# Side-chain swaps in a nanobody against the 13 kDa ribonucleoprotein-associated protein

The target is the 13 kDa ribonucleoprotein-associated protein of Eremothecium gossypii.

Target sequence: MSSTPNPKAFPLADAALTQQILDVVQQASNMRQLKKGANEATKTLNRGISEFIIMAADCEPIEILLHLPLLCEDKNVPYVFVPSRVALGRACGVSRPVIAASITTNDASAIKSQIYAVKDKIETLLI

Starting nanobody, numbered sequentially along the chain: QVQLVESGGGLVRPGGSLRLSCAASGSKVKIFALGWYRQAPGKQRELVARILGERRRNYADSVKGRFTISRDNAKNAVYLQMNSLKPEDTAVYYCNAESGDGGYEEYWGQGTQVTVSS

Here is the predicted structure of the unmutated complex.
Amino acid sequence: MSSTPNPKAFPLADAALTQQILDVVQQASNMRQLKKGANEATKTLNRGISEFIIMAADCEPIEILLHLPLLCEDKNVPYVFVPSRVALGRACGVSRPVIAASITTNDASAIKSQIYAVKDKIETLLI
Amino acid sequence: QVQLVESGGGLVRPGGSLRLSCAASGSKVKIFALGWYRQAPGKQRELVARILGERRRNYADSVKGRFTISRDNAKNAVYLQMNSLKPEDTAVYYCNAESGDGGYEEYWGQGTQVTVSS
């Protein structure tokens, strides 16, 4: 119950991928290519400007996030859970926990190749 | 309201196979995720397999390589092909459906018994 990951927090990134994801989130925040929060993430999905979605597996209740994986499947957008909302918040550049974030599309971005490397790794989690 | 009806459970010898079926009825709600959970006596309900959208499949480690989940969107149905069954697979298997229309909703079936025994 307490420390066991919720099975609906799928896919869950391992430690190495989590660090890579959080690094890209921090860079995207610095480049103003990041939206924070479940509502803002939903908006980027509906507008078609999301590259991928990050969620926190320790969100309680997890159900407040679970429309996001379903919407991502509908929009064909990659998504992933990281273990900690506190760590995600730090990567987003805020001192509060963040339960969801969206990296937004920018074709001219200096970090485009890093974003796409993470997207490729996320896709392999779902074999 | 969505109603889920499981079928295909039964008694089978170790090494045998069963195919579970679950059909959703009574609603036009768009179902984005379908899955199977199981509960053995004295244990907590656990995920067996879940299909999100048309291609995202999540399996418990204990069933990977032996069980295959699939869905038929035309029939609003989900299937679990269970091969190489073991006594530890004995449980009540529950169908689960998840909808995102107007917020997250979750639906459960009544369960079907699977018994793997000599």

Every structure and effect on binding described here is a computational prediction, not a measurement.

## 1. Candidate F32I, L52R, Y104F

Together, F32I (CDR1), L52R (CDR2) and Y104F (CDR3) are predicted to strengthen binding. R52 keeps leucine's contacts with target P69 and E73, gives up L70, and adds hydrogen bonds to Y79 and the backbone of K8 and F10, which leucine cannot form. I32 retains target L70 but leaves D74. F104 trades the hydroxyl's bond to target K8, and contact with E63, for packing against K8 and L70, while keeping L66.

Elsewhere in the binder, Y37 gains a hydrogen bond and E98 a salt bridge to target K8, and R50 bonds to the target's P7 backbone. No single swap can be credited, and all three enter the parent sequence.

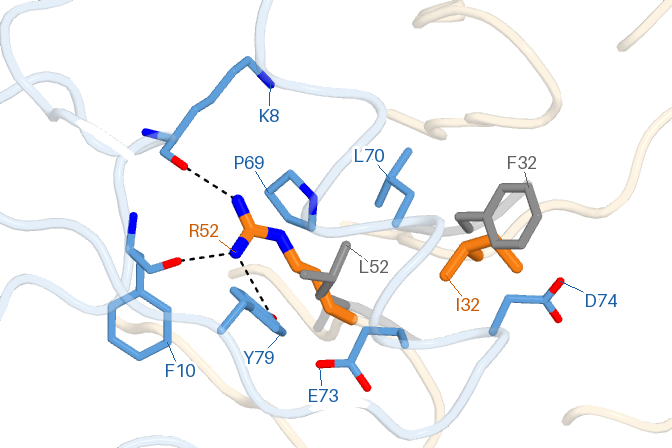
L52R and F32I near target K8, F10, L70 and Y79, with old side chains gray, new ones orange and target residues blue. Here and below, any dashes link polar atoms that lie close in one sampled model; the text counts only contacts that most of the models share.

## 2. Candidate R56W, N58F

With R56W and N58F applied in CDR2, predicted binding is greatly reduced. In the parent sequence, R56 lies against target E73 and L126, forming a salt bridge with the former and a backbone hydrogen bond with the latter, while N58 touches target F10. The aromatic pair yields no reliable complex, perhaps through added bulk or lost charge.

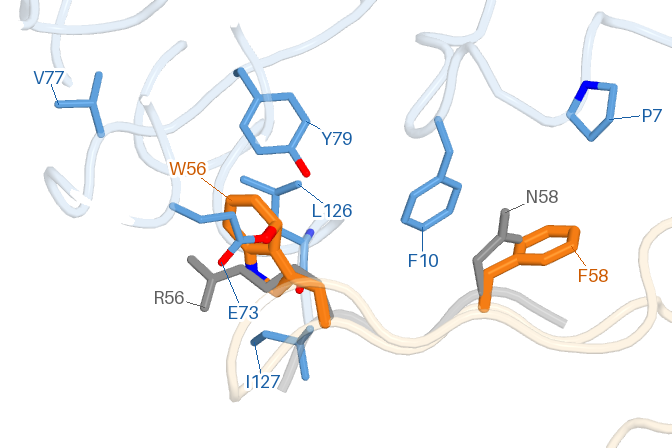
R56W and N58F near target F10, E73 and L126.

## 3. Candidate E105Q

For E105Q in CDR3, the prediction is that binding holds about level. Neither glutamate nor glutamine makes lasting contact with the target, so the charge here seems unimportant. The parent sequence stands.

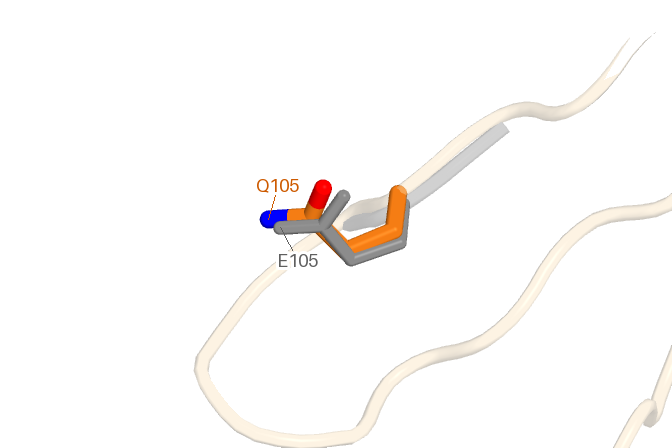
E105Q, with no target residue close enough to show.

## 4. Candidate R56S, N58A

As a pair, R56S and N58A in CDR2 appear in the model to disfavor binding strongly. Serine cannot replace arginine's salt bridge to target E73, alanine offers target F10 little surface, and no dependable placement emerges. Since small residues fare as poorly as large ones, lost interactions are a likelier explanation than crowding alone.

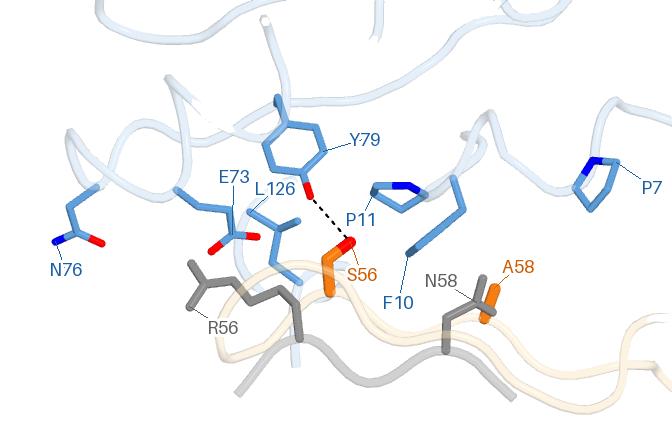
R56S and N58A near target F10, E73 and L126.

## 5. Candidate N58Q, E105Q

The predicted affinity conferred by N58Q (CDR2) and E105Q (CDR3) exceeds that of the parent sequence. Longer by a methylene, Q58 keeps the contact with target F10 and hydrogen-bonds to the P7 backbone, although binder R52 loses its bond to target Y79. Q105 remains out of contact and was neutral alone, so N58Q probably supplies the gain. Both swaps are carried forward.

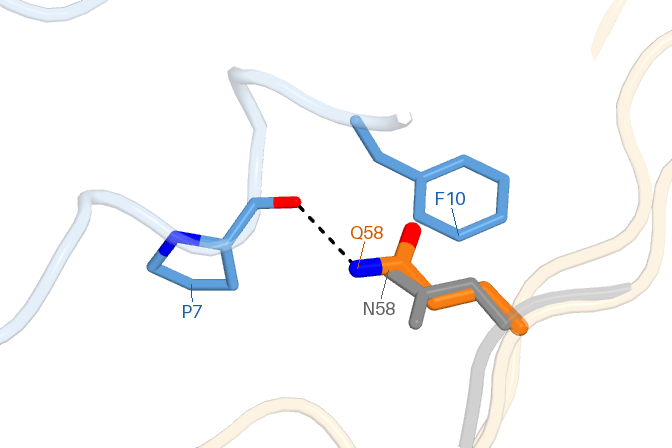
N58Q beside target P7 and F10.

## 6. Candidate I32N, R56N, E106D

I32N (CDR1), R56N (CDR2) and E106D (CDR3) are together predicted to weaken binding sharply. The model no longer places the nanobody with any certainty. Asparagine is a polar substitute for I32 against target L70 and E73, and lacks R56's charge for E73. Aspartate may be too short to preserve E106's salt bridge with target K8. Any of these could contribute.

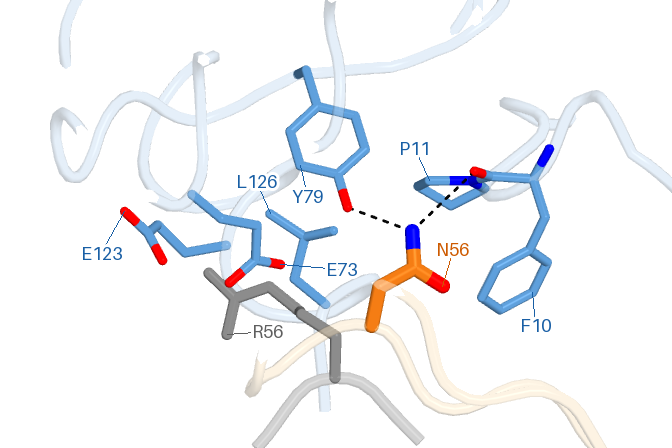
R56N near target E73, Y79 and L126.

## 7. Candidate E98V

With E98V applied in CDR3, expected binding is much reduced. E98 forms a salt bridge with target K8 and touches L70; with valine, the binding mode is unresolved. Because the swap stands alone, it shows that this glutamate matters, most plausibly as a charge partner for the lysine.

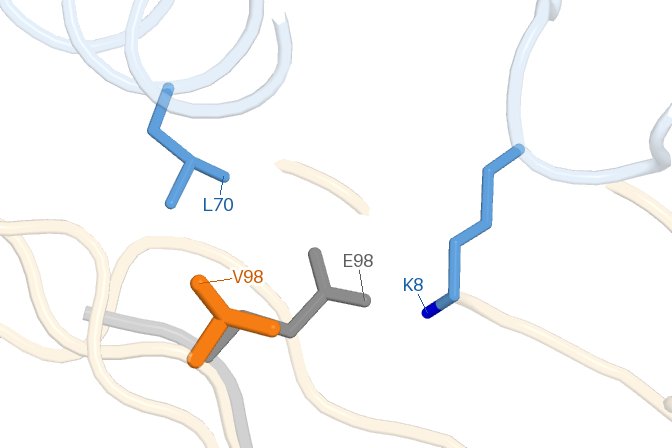
E98V, superimposed on the parent complex, near target K8 and L70.

## 8. Candidate R50W, R52K, R56F

For the CDR2 swaps R50W, R52K and R56F, computed binding worsens greatly. In the parent sequence, these arginines hydrogen-bond to the target backbone: R50 at P7, R52 at K8 and F10, and R56 at L126. Lysine keeps the charge but not arginine's broad donor group, and the aromatics keep neither. No credible complex forms, even though the like charge between binder R50 and target K8 is removed.

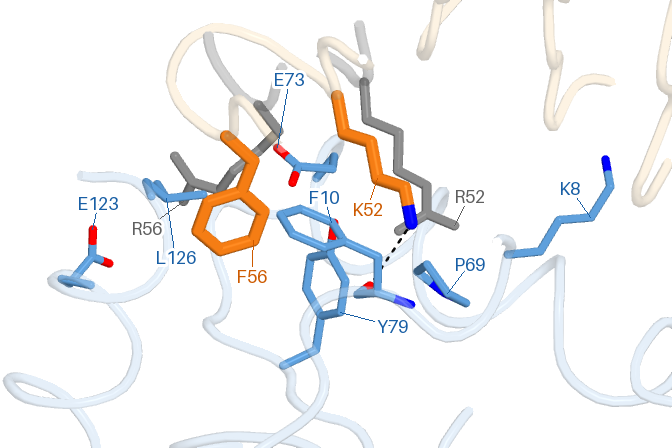
R52K and R56F near target K8, F10, E73 and L126.

## 9. Candidate G53I, R55L, Q58W

Taken together, G53I, R55L and Q58W in CDR2 are modelled as strongly disfavoring binding. G53 only grazes target E73, as R55 does N76 and L126, whereas Q58 bonds to the target's P7 backbone. Losing that bond, or crowding the loop with hydrophobic bulk, may explain why the model finds no convincing arrangement.

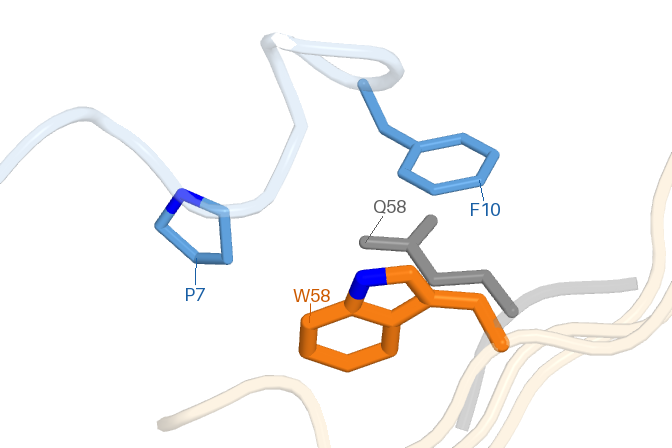
Q58W beside target P7 and F10.

## 10. Candidate I32M

The computed affinity conferred by I32M in CDR1 exceeds that of the parent sequence. Isoleucine touches target L70 and E73, methionine only L70. Binder R52 regains its hydrogen bond to target Y79, while binder E98 leaves L70. The flexible, unbranched chain may let the interface settle more comfortably. M32 joins the parent sequence.

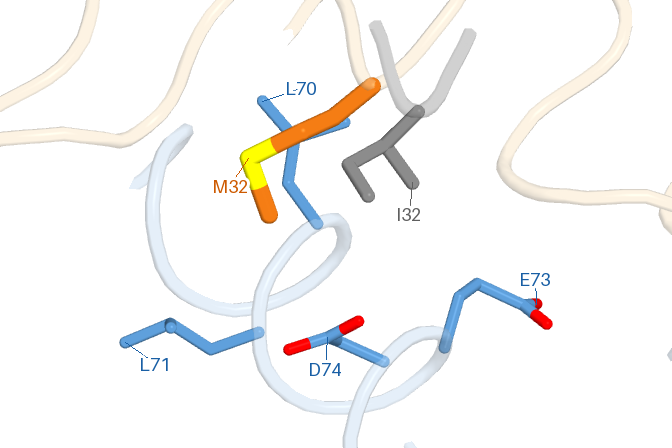
I32M near target L70 and E73.

## 11. Candidate G102Y

G102Y in CDR3 is predicted to leave binding essentially as it is. Neither residue steadily engages the target, so the ring apparently finds no partner. The swap is not retained.

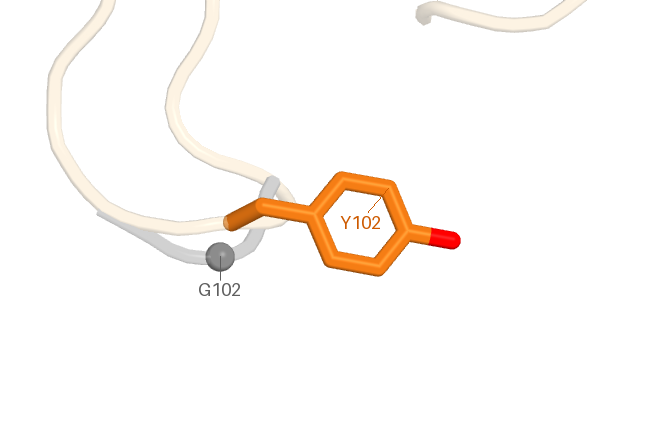
G102Y, with no target residue near enough to draw.

## 12. Candidate K28T

With K28T applied in CDR1, predicted binding is roughly maintained. Neither lysine nor threonine has a persistent target contact, which suggests that this charge is dispensable. The parent sequence keeps K28.

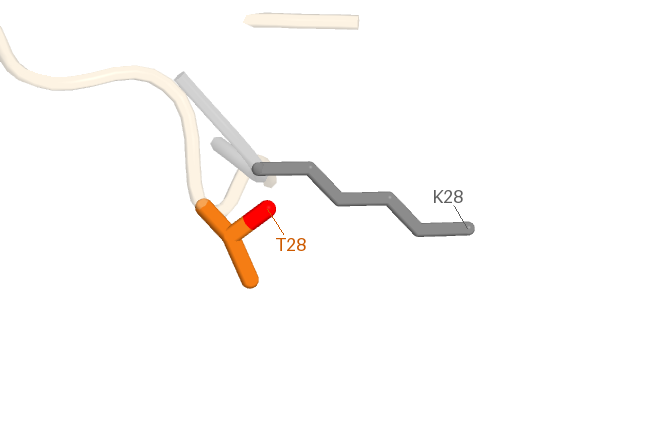
K28T, with no target residue in range.

## 13. Candidate S99V

For S99V in CDR3, modelled binding worsens considerably. Serine and valine both merely brush target L70, so the contacts do not explain the loss. An effect on loop shape is possible.

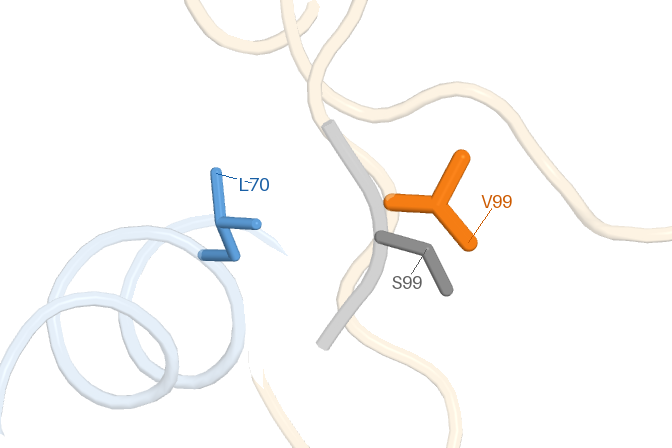
S99V beside target L70.

## 14. Candidate R50H, G53D, R56M

Jointly, R50H, G53D and R56M in CDR2 appear in the model to disfavor binding heavily. H50 loses arginine's contact with target K8. M56 abandons target E73 and L126 for F10, and D53 puts a negative charge against E73. Binder R55 gains a salt bridge to that glutamate, but this apparently does not compensate.

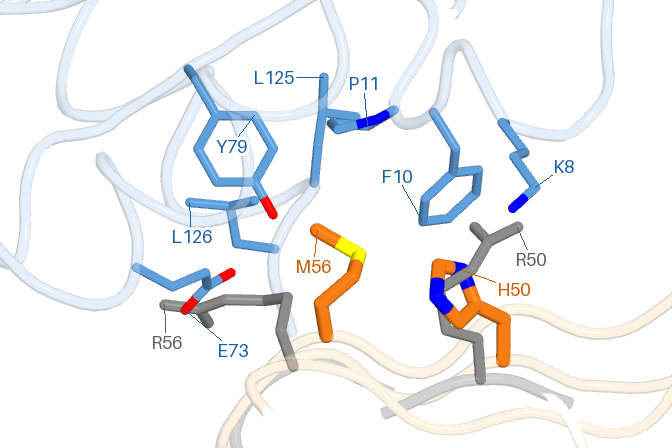
R56M and R50H near target K8, F10, E73 and L126.

## 15. Candidate R50S, R52V, E106L

The expected affinity conferred by R50S and R52V (CDR2) with E106L (CDR3) trails far behind that of the parent sequence. The swaps remove R50's packing against target K8, R52's hydrogen bonds to target Y79 and the K8 and F10 backbone, and E106's salt bridge with K8. The complex is left undefined, plausibly because so much of the hold on this target loop goes at once.

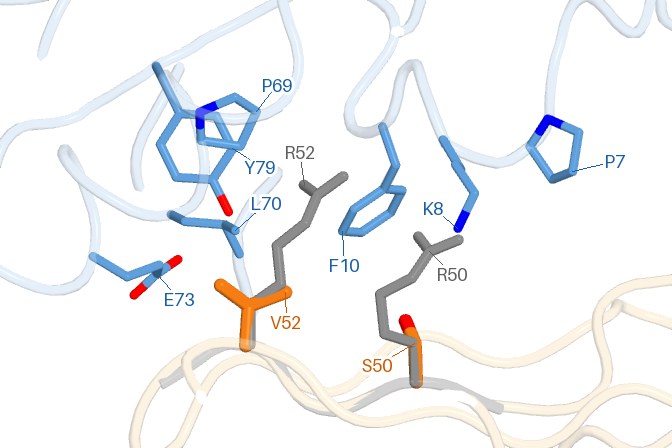
R52V and R50S, superimposed on the parent complex, near target K8, F10 and Y79.

## 16. Candidate M32F, Q58N, F104Y

M32F (CDR1), Q58N (CDR2) and F104Y (CDR3), each restoring a starting residue, are predicted to weaken binding greatly. F32 touches target L70 and E73, while N58 keeps target F10 but loses the P7 bond. Y104 retains target E63 and L66 but leaves K8 and L70, and binder E98 loses its salt bridge to K8. Since R52 is still present, it evidently cannot sustain the gains alone.

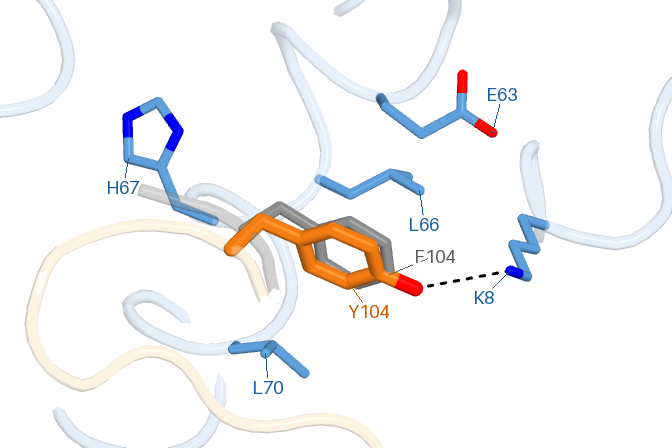
F104Y near target K8, E63, L66 and L70.

## What the predictions favor

The best design, candidate 10, carries F32M, L52R, N58Q, Y104F and E105Q. Its interface is confidently modelled, and its predicted binding far exceeds that of the starting nanobody.

Final sequence: QVQLVESGGGLVRPGGSLRLSCAASGSKVKIMALGWYRQAPGKQRELVARIRGERRRQYADSVKGRFTISRDNAKNAVYLQMNSLKPEDTAVYYCNAESGDGGFQEYWGQGTQVTVSS

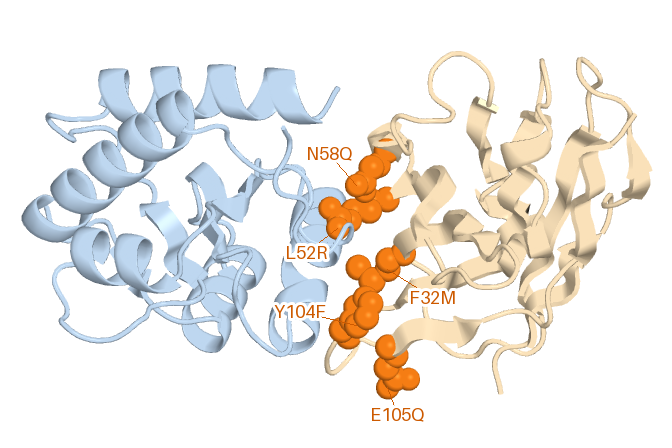
The final complex, with the target pale blue, the binder pale orange and side chains that differ from the start as orange spheres.

The predictions favor surrounding target K8 with acidic and hydrogen-bonding partners, here binder E98, E106 and Y37. The backbone of the same target loop suits long donors, namely binder R52 and Q58. Helical target L66 and L70 suit nonpolar side chains, with binder F104 touching both and M32 touching L70. Acidic target E73 and D74 are met by binder R56 and K30. Every candidate replacing R56 fares much worse, although it is never swapped alone.

The predictions argue against valine at binder positions 98 and 99, and against combinations that strip CDR2 of its arginines, load it with hydrophobic bulk or put an acid beside target E73. The swaps tried at binder positions 28, 102 and 105, away from the target, make little difference.